# Mutations in a minibinder against an IS110 family transposase

The target was an IS110 family transposase from Alphaproteobacteria.

Target sequence: MIQQLSGPVKVGFEATGGHEWVLWTELVDAGIIAVQLSPAQIKAFALSRGTLAKTDRIDAELIARFMAFRPEAGRELPDENLRILRTLTTRRGQIVEMRKRLRAQISARRKQGVSADVETLDDELKEVLDTQIDDIERRIENVIAQVETLAAKANLLRSIPGIGPVSAAMLIAELPELGRMTSGEAAAMTGLAPVPHDSGAMRGRRTIAGGRRSLRHVLFQAALAAACHNPILRPVAKRLKERGKPHKLTIIAIARRLVTIANAIIKTGAPWQPQPDK

Starting binder sequence: MKVPNVRLFIVYERNGKKRLIAADIDKIDLDIDKVNIVKAYQFDGDGELVEVEIYIDSDGKLRYRRLS

This is the structural model for those sequences.
């Protein structure tokens, strides 16, 4: 159901179980600000005002009053370029997982003694997966390069020692909130620290369209590289290990620091510089 | 010999361009008359960046204090 509101054209619609994608895309293409609203939140608002509906029906007037009460409510459709980028990074992750499973299958078959024909088929499939990963990475780079705001973010992120082009692209796609968080909210994105309820989770959820497991994987991989290559984070990792912290927990602690640095760099627009200007 | 363990992240602006550097407070090599310090941060014990203020004391030395 589409509801139009006053001011700049802004449309609120309730979630309908996933069929709203076509409508959402058409509204954005027409230049209309569209937000997706939770029916549960709308009904809670109606109950809290003492206007208990005799039916459970949500209507246009109730939606309009809810949006006026909470103008920040709802999830906006992501920018089309960010959505394209997210689709590509999601697909890349799927193909990487397929390649990981194929490698495990090849190892198991080798232990059993496999014919040369099966080995040839395995090698051919692995080459197809490798080629598709390379092609997807090239497409990701093209999307970022063609969009000035994405290119600027990528350049800022790549200034951080230990963050390369792939990691920068994955962070842009998986963590669009970068630059708009408090340090505590950014740190909470690792998913392993106790998260203050109001500072991290609420804001992060409103700007991410996708699974948080993928984000945590991206942060962990970036932290592995940063623990080796970042001159500030490498000695932190060494000290944590010397104090007895297990490897995985050490990398998560590095990820926490890395994401707060990345958030500050995007927020300030200041690239990391190894030496100060003279 | 004392090894400095206080590491600051300093965002400064010079000629309209912002930069972030990581430096120990005792080894900050910035001409403070020629740059504008925009923000500075320090890691706390939990790995969060907390804002600090950079100032010059009565002896002309760079100092910092936490804002929170």
């Amino acid at each position: 159901m589409i509801q139009q509101l006053s001011g700049p054209v802004k449309v609120g619609f309730e979630a309908t179980g996933g069929h709203e994608w076509v409508l959402w895309t058409e509204l954005v293409d027409a230049g209309i600000i569209a937000v997706q609203l939770s029916p549960a939140q709308i009904k809670a608002f109606a109950l809290s005002r003492g206007t208990l509906a005799k039916t459970d029906r949500i209507d246009a007037e109730l939606i309009a009053r809810f949006m006026a009460f909470r103008p920040e409510a709802g999830r906006e459709l992501p920018d089309e370029n960010l959505r394209i980028l997210r689709t590509l990074t999601t697909r890349r992750g799927q193909i990487v997982e397929m390649r990981k499973r194929l490698r495990a299958q090849i190892s198991a078959r080798r232990k059993q003694g496999v014919s040369a024909d099966v080995e040839t088929l395995d090698d051919e499939l692995k080459e197809v997966l490798d080629t598709q990963i390379d092609d997807i990475e090239r497409r990701i780079e093209n999307v970022i390069a063609q969009v000035e705001t994405l290119a600027a973010k990528a350049n800022l992120l790549r200034s951080i020692p230990g963050i390369g082009p792939v990691s920068a692209a994955m962070l842009i796609a998986e963590l669009p909130e970068l630059g708009r968080m408090t340090s505590g909210e950014a740190a909470a994105m690792t998913g392993l620290a106790p998260v203050p309820h109001d500072s991290g989770a609420m804001r992060g959820r409103r700007t991410i369209a996708g699974g948080r497991r993928s984000l945590r994987h991206v942060l962990f991989q970036a932290a592995l590289a940063a623990a080796c290559h970042n001159p500030i984070l490498r000695p932190v990792a060494k000290r944590l290990k010397e104090r007895g912290k297990p490897h995985k927990l050490t990398i998560i602690a590095i990820a926490r620091r890395l994401v707060t640095i990345a958030n500050a760099i995007i927020k300030t627009g200041a690239p990391w510089q190894p030496q100060p200007d003279k | 010999m004392k090894v400095p363990n206080v590491r600051l992240f300093i965002v400064y602006e010079r000629n309209g361009k912002k930069r972030l550097i990581a430096a120990d407070i005792d080894k900050i090599d910035l001409d403070i008359d020629k740059v504008n310090i925009v923000k500075a941060y320090q890691f706390d014990g939990d790995g969060e960046l907390v804002e600090v203020e950079i100032y010059i004391d009565s002896d002309g030395k760079l100092r910092y204090r936490r804002l929170s």

Nothing was measured experimentally; all structures and effects on binding were computed.

## Strand 2 and its neighbours

The first design, L20V+F43N, greatly underperformed the starting binder in silico, leaving that binder as the baseline. Binder L20, on strand 2, had rested against target I265 and W272 while its backbone hydrogen-bonded to those of P271 and Q273. Binder F43, on strand 3, had covered target L233, R257 and I261. The mutant could not be placed reliably, plausibly because both mutations removed nonpolar surface.

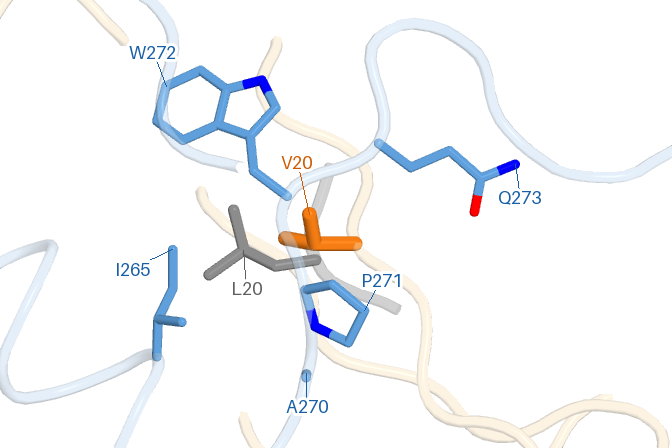
L20V is shown with the old side chain in gray, the new one in orange, and target residues including I265 and W272 in blue. Throughout, dashed lines are the polar contacts of just the one model drawn; the description keeps to bonds found in a majority of the models.

Predicted affinity increased with L20M+D29N, which became the baseline. Binder M20 kept the backbone pairing and the contact with target I265, and exchanged W272 for A264. Flexible, unbranched methionine may have fitted better against this target helix. Binder loop residue 29 only grazed target P276 before and after, although the removal of its charge could also have mattered. Binder K18 lost a hydrogen bond to the target T268 backbone.

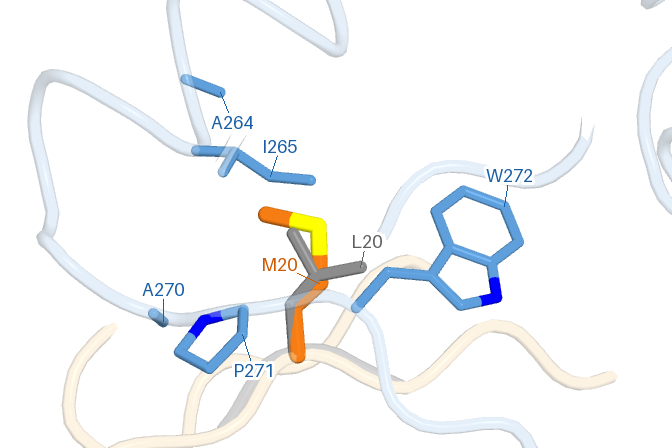
L20M is shown with target A264, I265, A270, P271 and W272.

I21T+K39Q was predicted to be severely damaging. Binder I21 had lain against target Q273 and P276; threonine kept the P276 contact and hydrogen-bonded to the Q273 backbone. Binder residue 39 remained at the margin of target T268. Elsewhere, binder V11 and Y41 parted from target A270 and A264, respectively, suggesting that the new bond did not repay the lost packing.

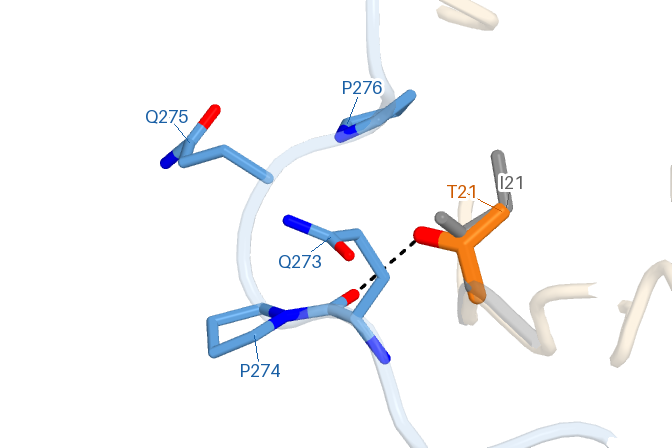
I21T appears beside target Q273 through P276.

The modelled interface deteriorated sharply with A22M+F43D. At binder position 22, methionine reached the same target residues as alanine, I232 and W272. Binder residue 43 traded packing against target R257 and I261 for a salt bridge with R257. The charge pair may have been a poor substitute for an aromatic ring, or the methionine too bulky.

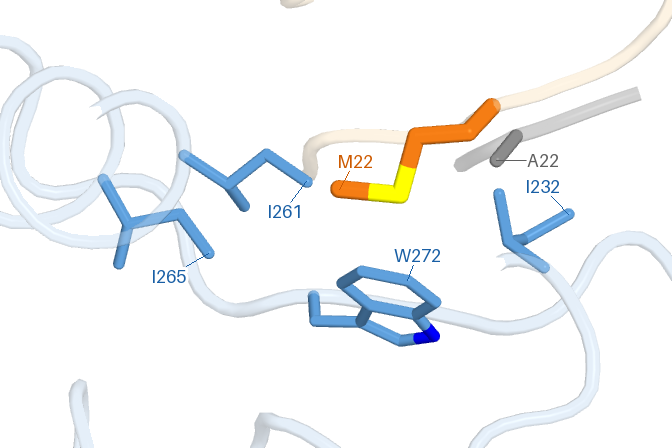
A22M is drawn with target I232, I261, I265 and W272.

## Strand 1

V11A+R66Y outperformed the baseline in silico and replaced it, with L20M+D29N retained. Binder V11 had touched target T268 and A270, whereas alanine touched only T268. Binder M20 now reached target A270, and binder K18 regained its bond to target T268 and met G269, although binder I21 left target Q273. The smaller residue may have let strand 2 settle against the target loop. Binder residue 66 had no persistent target contact in either form, but an indirect contribution could not be excluded.

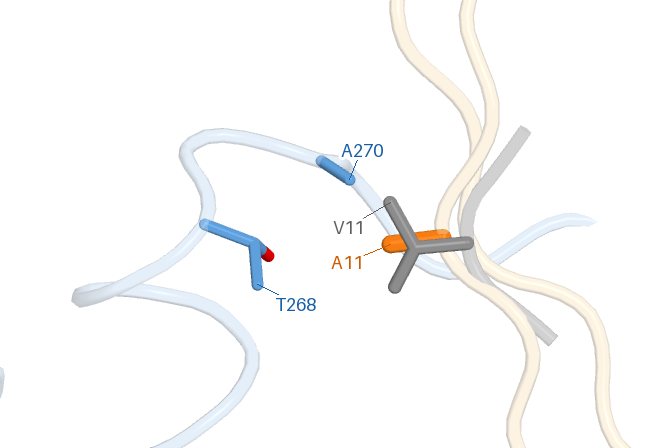
V11A is shown with target T268 and A270.

With F9Y+L30Y, predicted affinity decreased steeply, and no dependable binding mode emerged. Binder F9 had occupied a hydrophobic patch formed by target I232, I261 and W272, while binder L30 had only brushed target Q275. A tyrosine hydroxyl may have been difficult to bury in that patch.

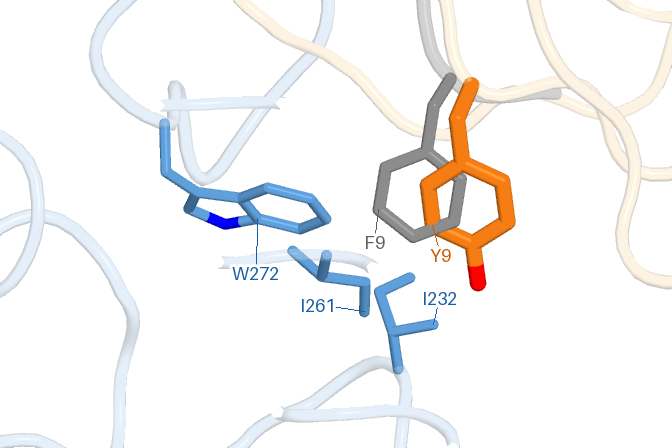
F9Y appears with target I232, I261 and W272.

## Position 20 and the surrounding strands and loops

M20Q+G45T underperformed by a wide margin in silico, and its position on the target was uncertain. Binder M20 had contacted target A264, I265 and A270, a nonpolar surface offering little to glutamine's amide. Binder G45 had hydrogen-bonded through its backbone to target R257, and threonine may have restricted the loop shape needed for that bond.

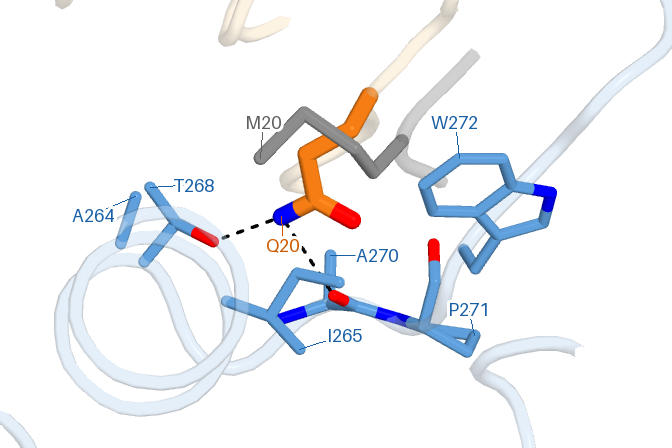
M20Q is shown among target residues including A264, I265 and A270.

M20A+N29D was predicted to be damaging. Binder A20 preserved the backbone pairing and the contact with target A270, but no longer reached A264 or I265. In this baseline, binder N29 had hydrogen-bonded to target Q275 and P276 and lain against Q275 and K278; aspartate held none of these contacts. Binder F9 also lost target I232 and I261 while gaining I265, and binder F43 lost target R257. Either mutation could have loosened the fit.

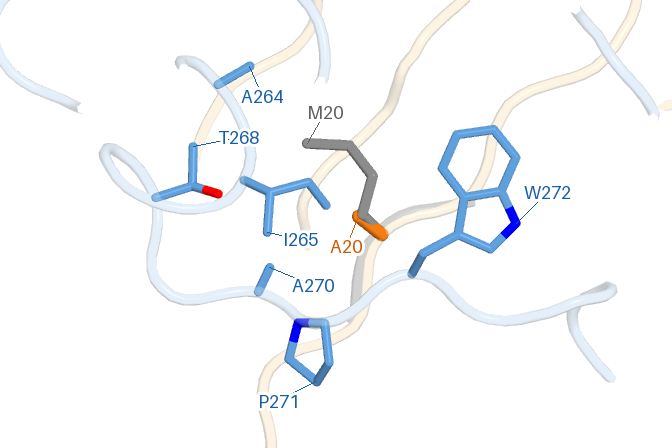
M20A is drawn with target residues including A264, I265 and A270.

Y12H+K39E caused a large decrease in predicted affinity and left the complex poorly defined. Binder Y12 had no lasting target contact in the baseline, and binder K39 had leaned on target T268. These sparse contacts did not explain so large an effect.

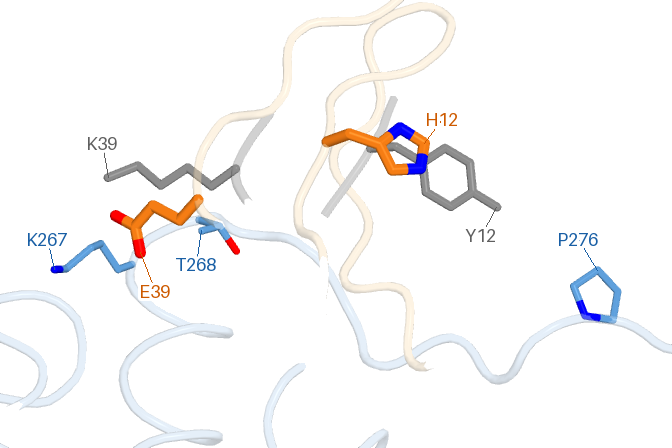
Y12H and K39E appear with target K267, T268 and P276.

For M20Q+F43N, the modelled interface deteriorated severely, with no reliable placement of the binder. Amides replaced both the methionine facing target A264, I265 and A270 and the phenylalanine that, in this baseline, met target V236 and R257. The result again suggested a need for hydrophobic side chains, without separating the two positions.

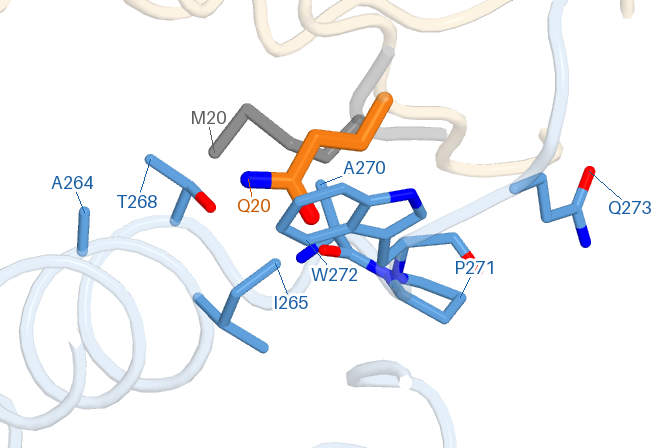
M20Q is shown with target residues including A264, I265, A270 and W272.

R19H+M20L was predicted to be highly damaging and gave no trustworthy bound structure. Binder R19 had lain along target Q273 and hydrogen-bonded to it, which the shorter histidine may have been unable to do. Leucine may also have forfeited methionine's contacts with target A264 and A270. It had been accommodated in the starting binder, however, so it was not inherently incompatible with the site.

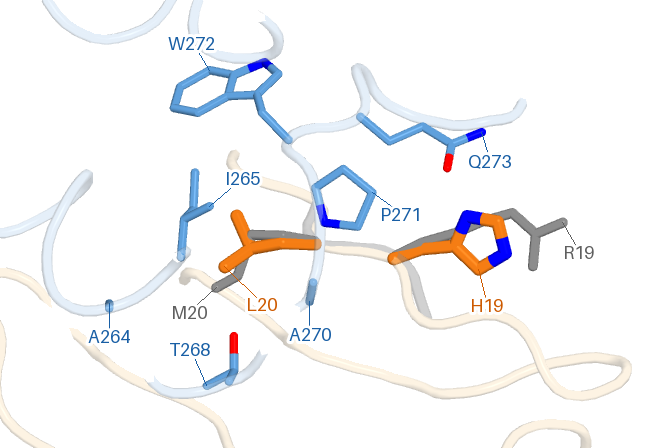
R19H and M20L are drawn with target residues including I265, A270 and Q273.

## Strands 3 and 4

The modelled interface improved with K39A+E48A, and both mutations joined the baseline. Binder K39 had packed against target T268, and binder E48 against target S183; the alanines made only glancing contacts. Next to position 48, the backbone of binder L49 gained a hydrogen bond to target T260. Trimming these long, charged side chains may have allowed a closer approach, though their individual effects were unresolved.

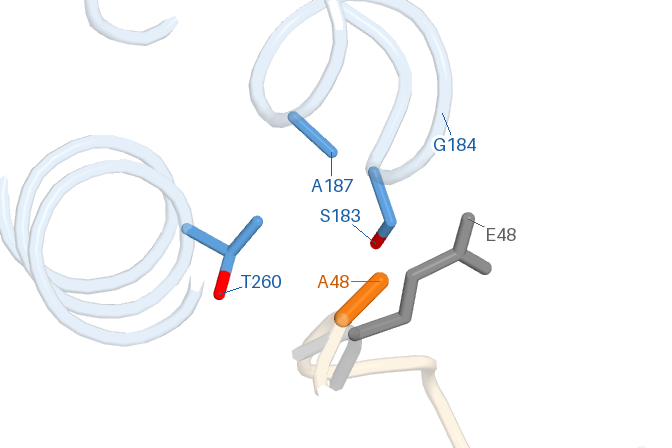
E48A is shown with target S183, G184, A187 and T260.

A11K+Y41Q strongly underperformed the new baseline in silico, and its binding geometry was indeterminate. Binder A11 had sat against target T268, and binder Y41 had spanned target A264 and T268. Lysine may have crowded a close contact, while glutamine offered no flat ring to cover the target helix.

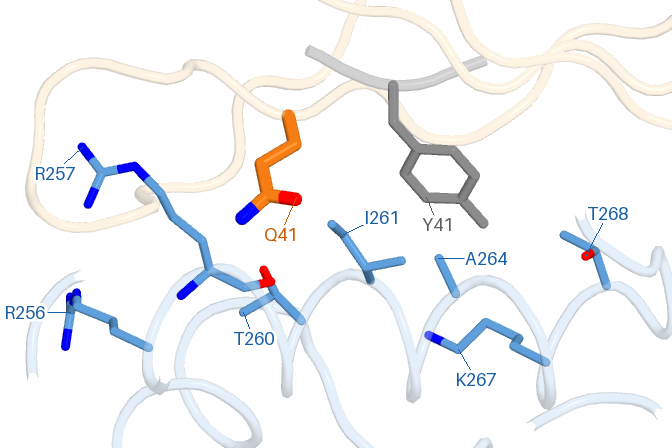
Y41Q appears with target residues including T260, A264, K267 and T268.

## The hydrophobic patch and the adjoining target loop

Predicted affinity decreased with F9L+D46T. Binder L9 kept target I261 but lost I232 and W272, suggesting that leucine was too small to bridge the patch. Binder residue 46 retained its backbone hydrogen bond to target R256, whereas binder L49 lost its bond to target T260, so an effect of the loop mutation also remained possible.

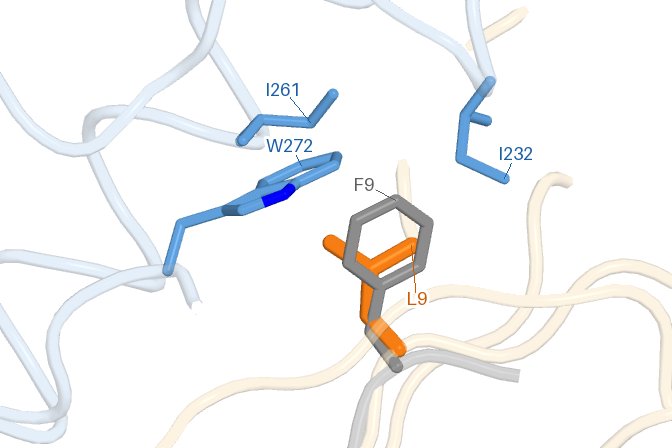
F9L is drawn with target I232, I261 and W272.

K18L+M20L was predicted to be very damaging, and no credible complex was obtained. Binder K18 had stretched across target G269 and A270 and hydrogen-bonded to the T268 backbone, a bond that a leucine side chain could not supply. Replacing binder M20 may also have disturbed packing against target A264, I265 and A270.

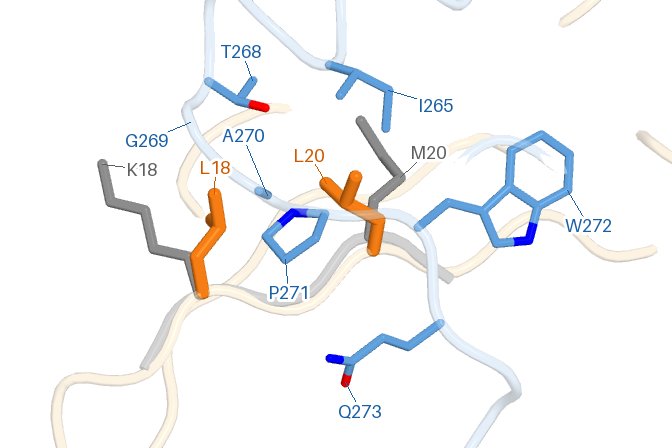
K18L and M20L are shown with target residues including I265, T268, G269 and A270.

With F9Y+I21V, the modelled interface deteriorated greatly. Binder Y9 kept target W272 but lost I232 and I261, and binder residue 21 shifted from target Q275 to Q273. Although binder M20 gained target W272, binder A22 lost target I232 and W272, and binder K27 lost its backbone bond to target Q275. The added hydroxyl may have pushed the sheet away from the patch, though the shorter valine could have contributed.

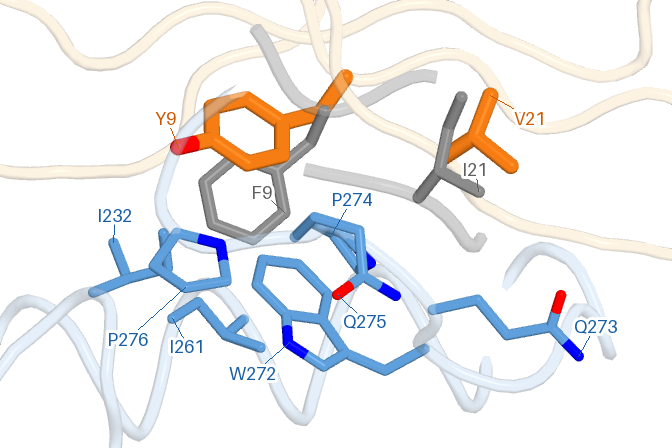
F9Y and I21V appear with target I232, I261 and W272 through P276.

## The interface as a whole

The best design carried V11A+L20M+D29N+K39A+E48A+R66Y. It far outperformed the starting binder in silico, and its interface was predicted with confidence.

Final binder sequence: MKVPNVRLFIAYERNGKKRMIAADIDKINLDIDKVNIVAAYQFDGDGALVEVEIYIDSDGKLRYRYLS

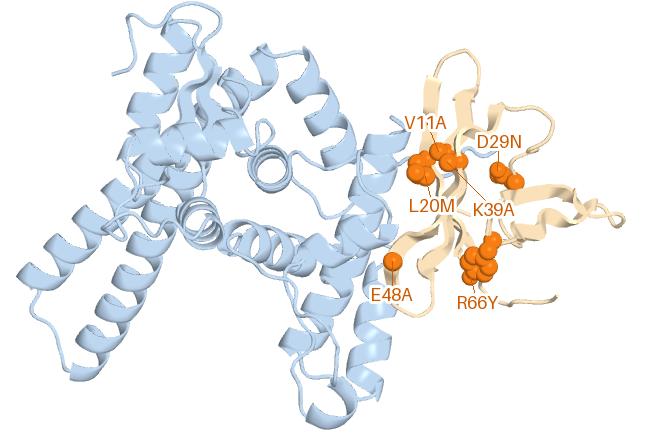
The final complex is shown with the target in pale blue, the binder in pale orange, and side chains that differ from the start as orange spheres.

The predictions favored a binder sheet that paired its strand 2 backbone with target P271 and Q273 and covered the adjacent nonpolar surface. Binder F9 bridged target I232, I261 and W272, with binder A22 alongside, and binder M20 spanned target A264, I265 and A270. Aromatic Y41 and F43 and aliphatic L49 of the binder covered the target helix from R257 to T268.

Around this core, the predictions favored long hydrogen-bond donors at binder positions 18 and 19, isoleucine at 21, asparagine at 29, glycine at 45, and alanine at 11, 39 and 48. They disfavored designs with tyrosine or leucine at 9, short or polar residues at 20, small polar or acidic residues at 43, or lysine at 11 with glutamine at 41. Because every mutation was tested with a partner, these preferences remained inferences, best supported at binder positions 9, 20 and 43.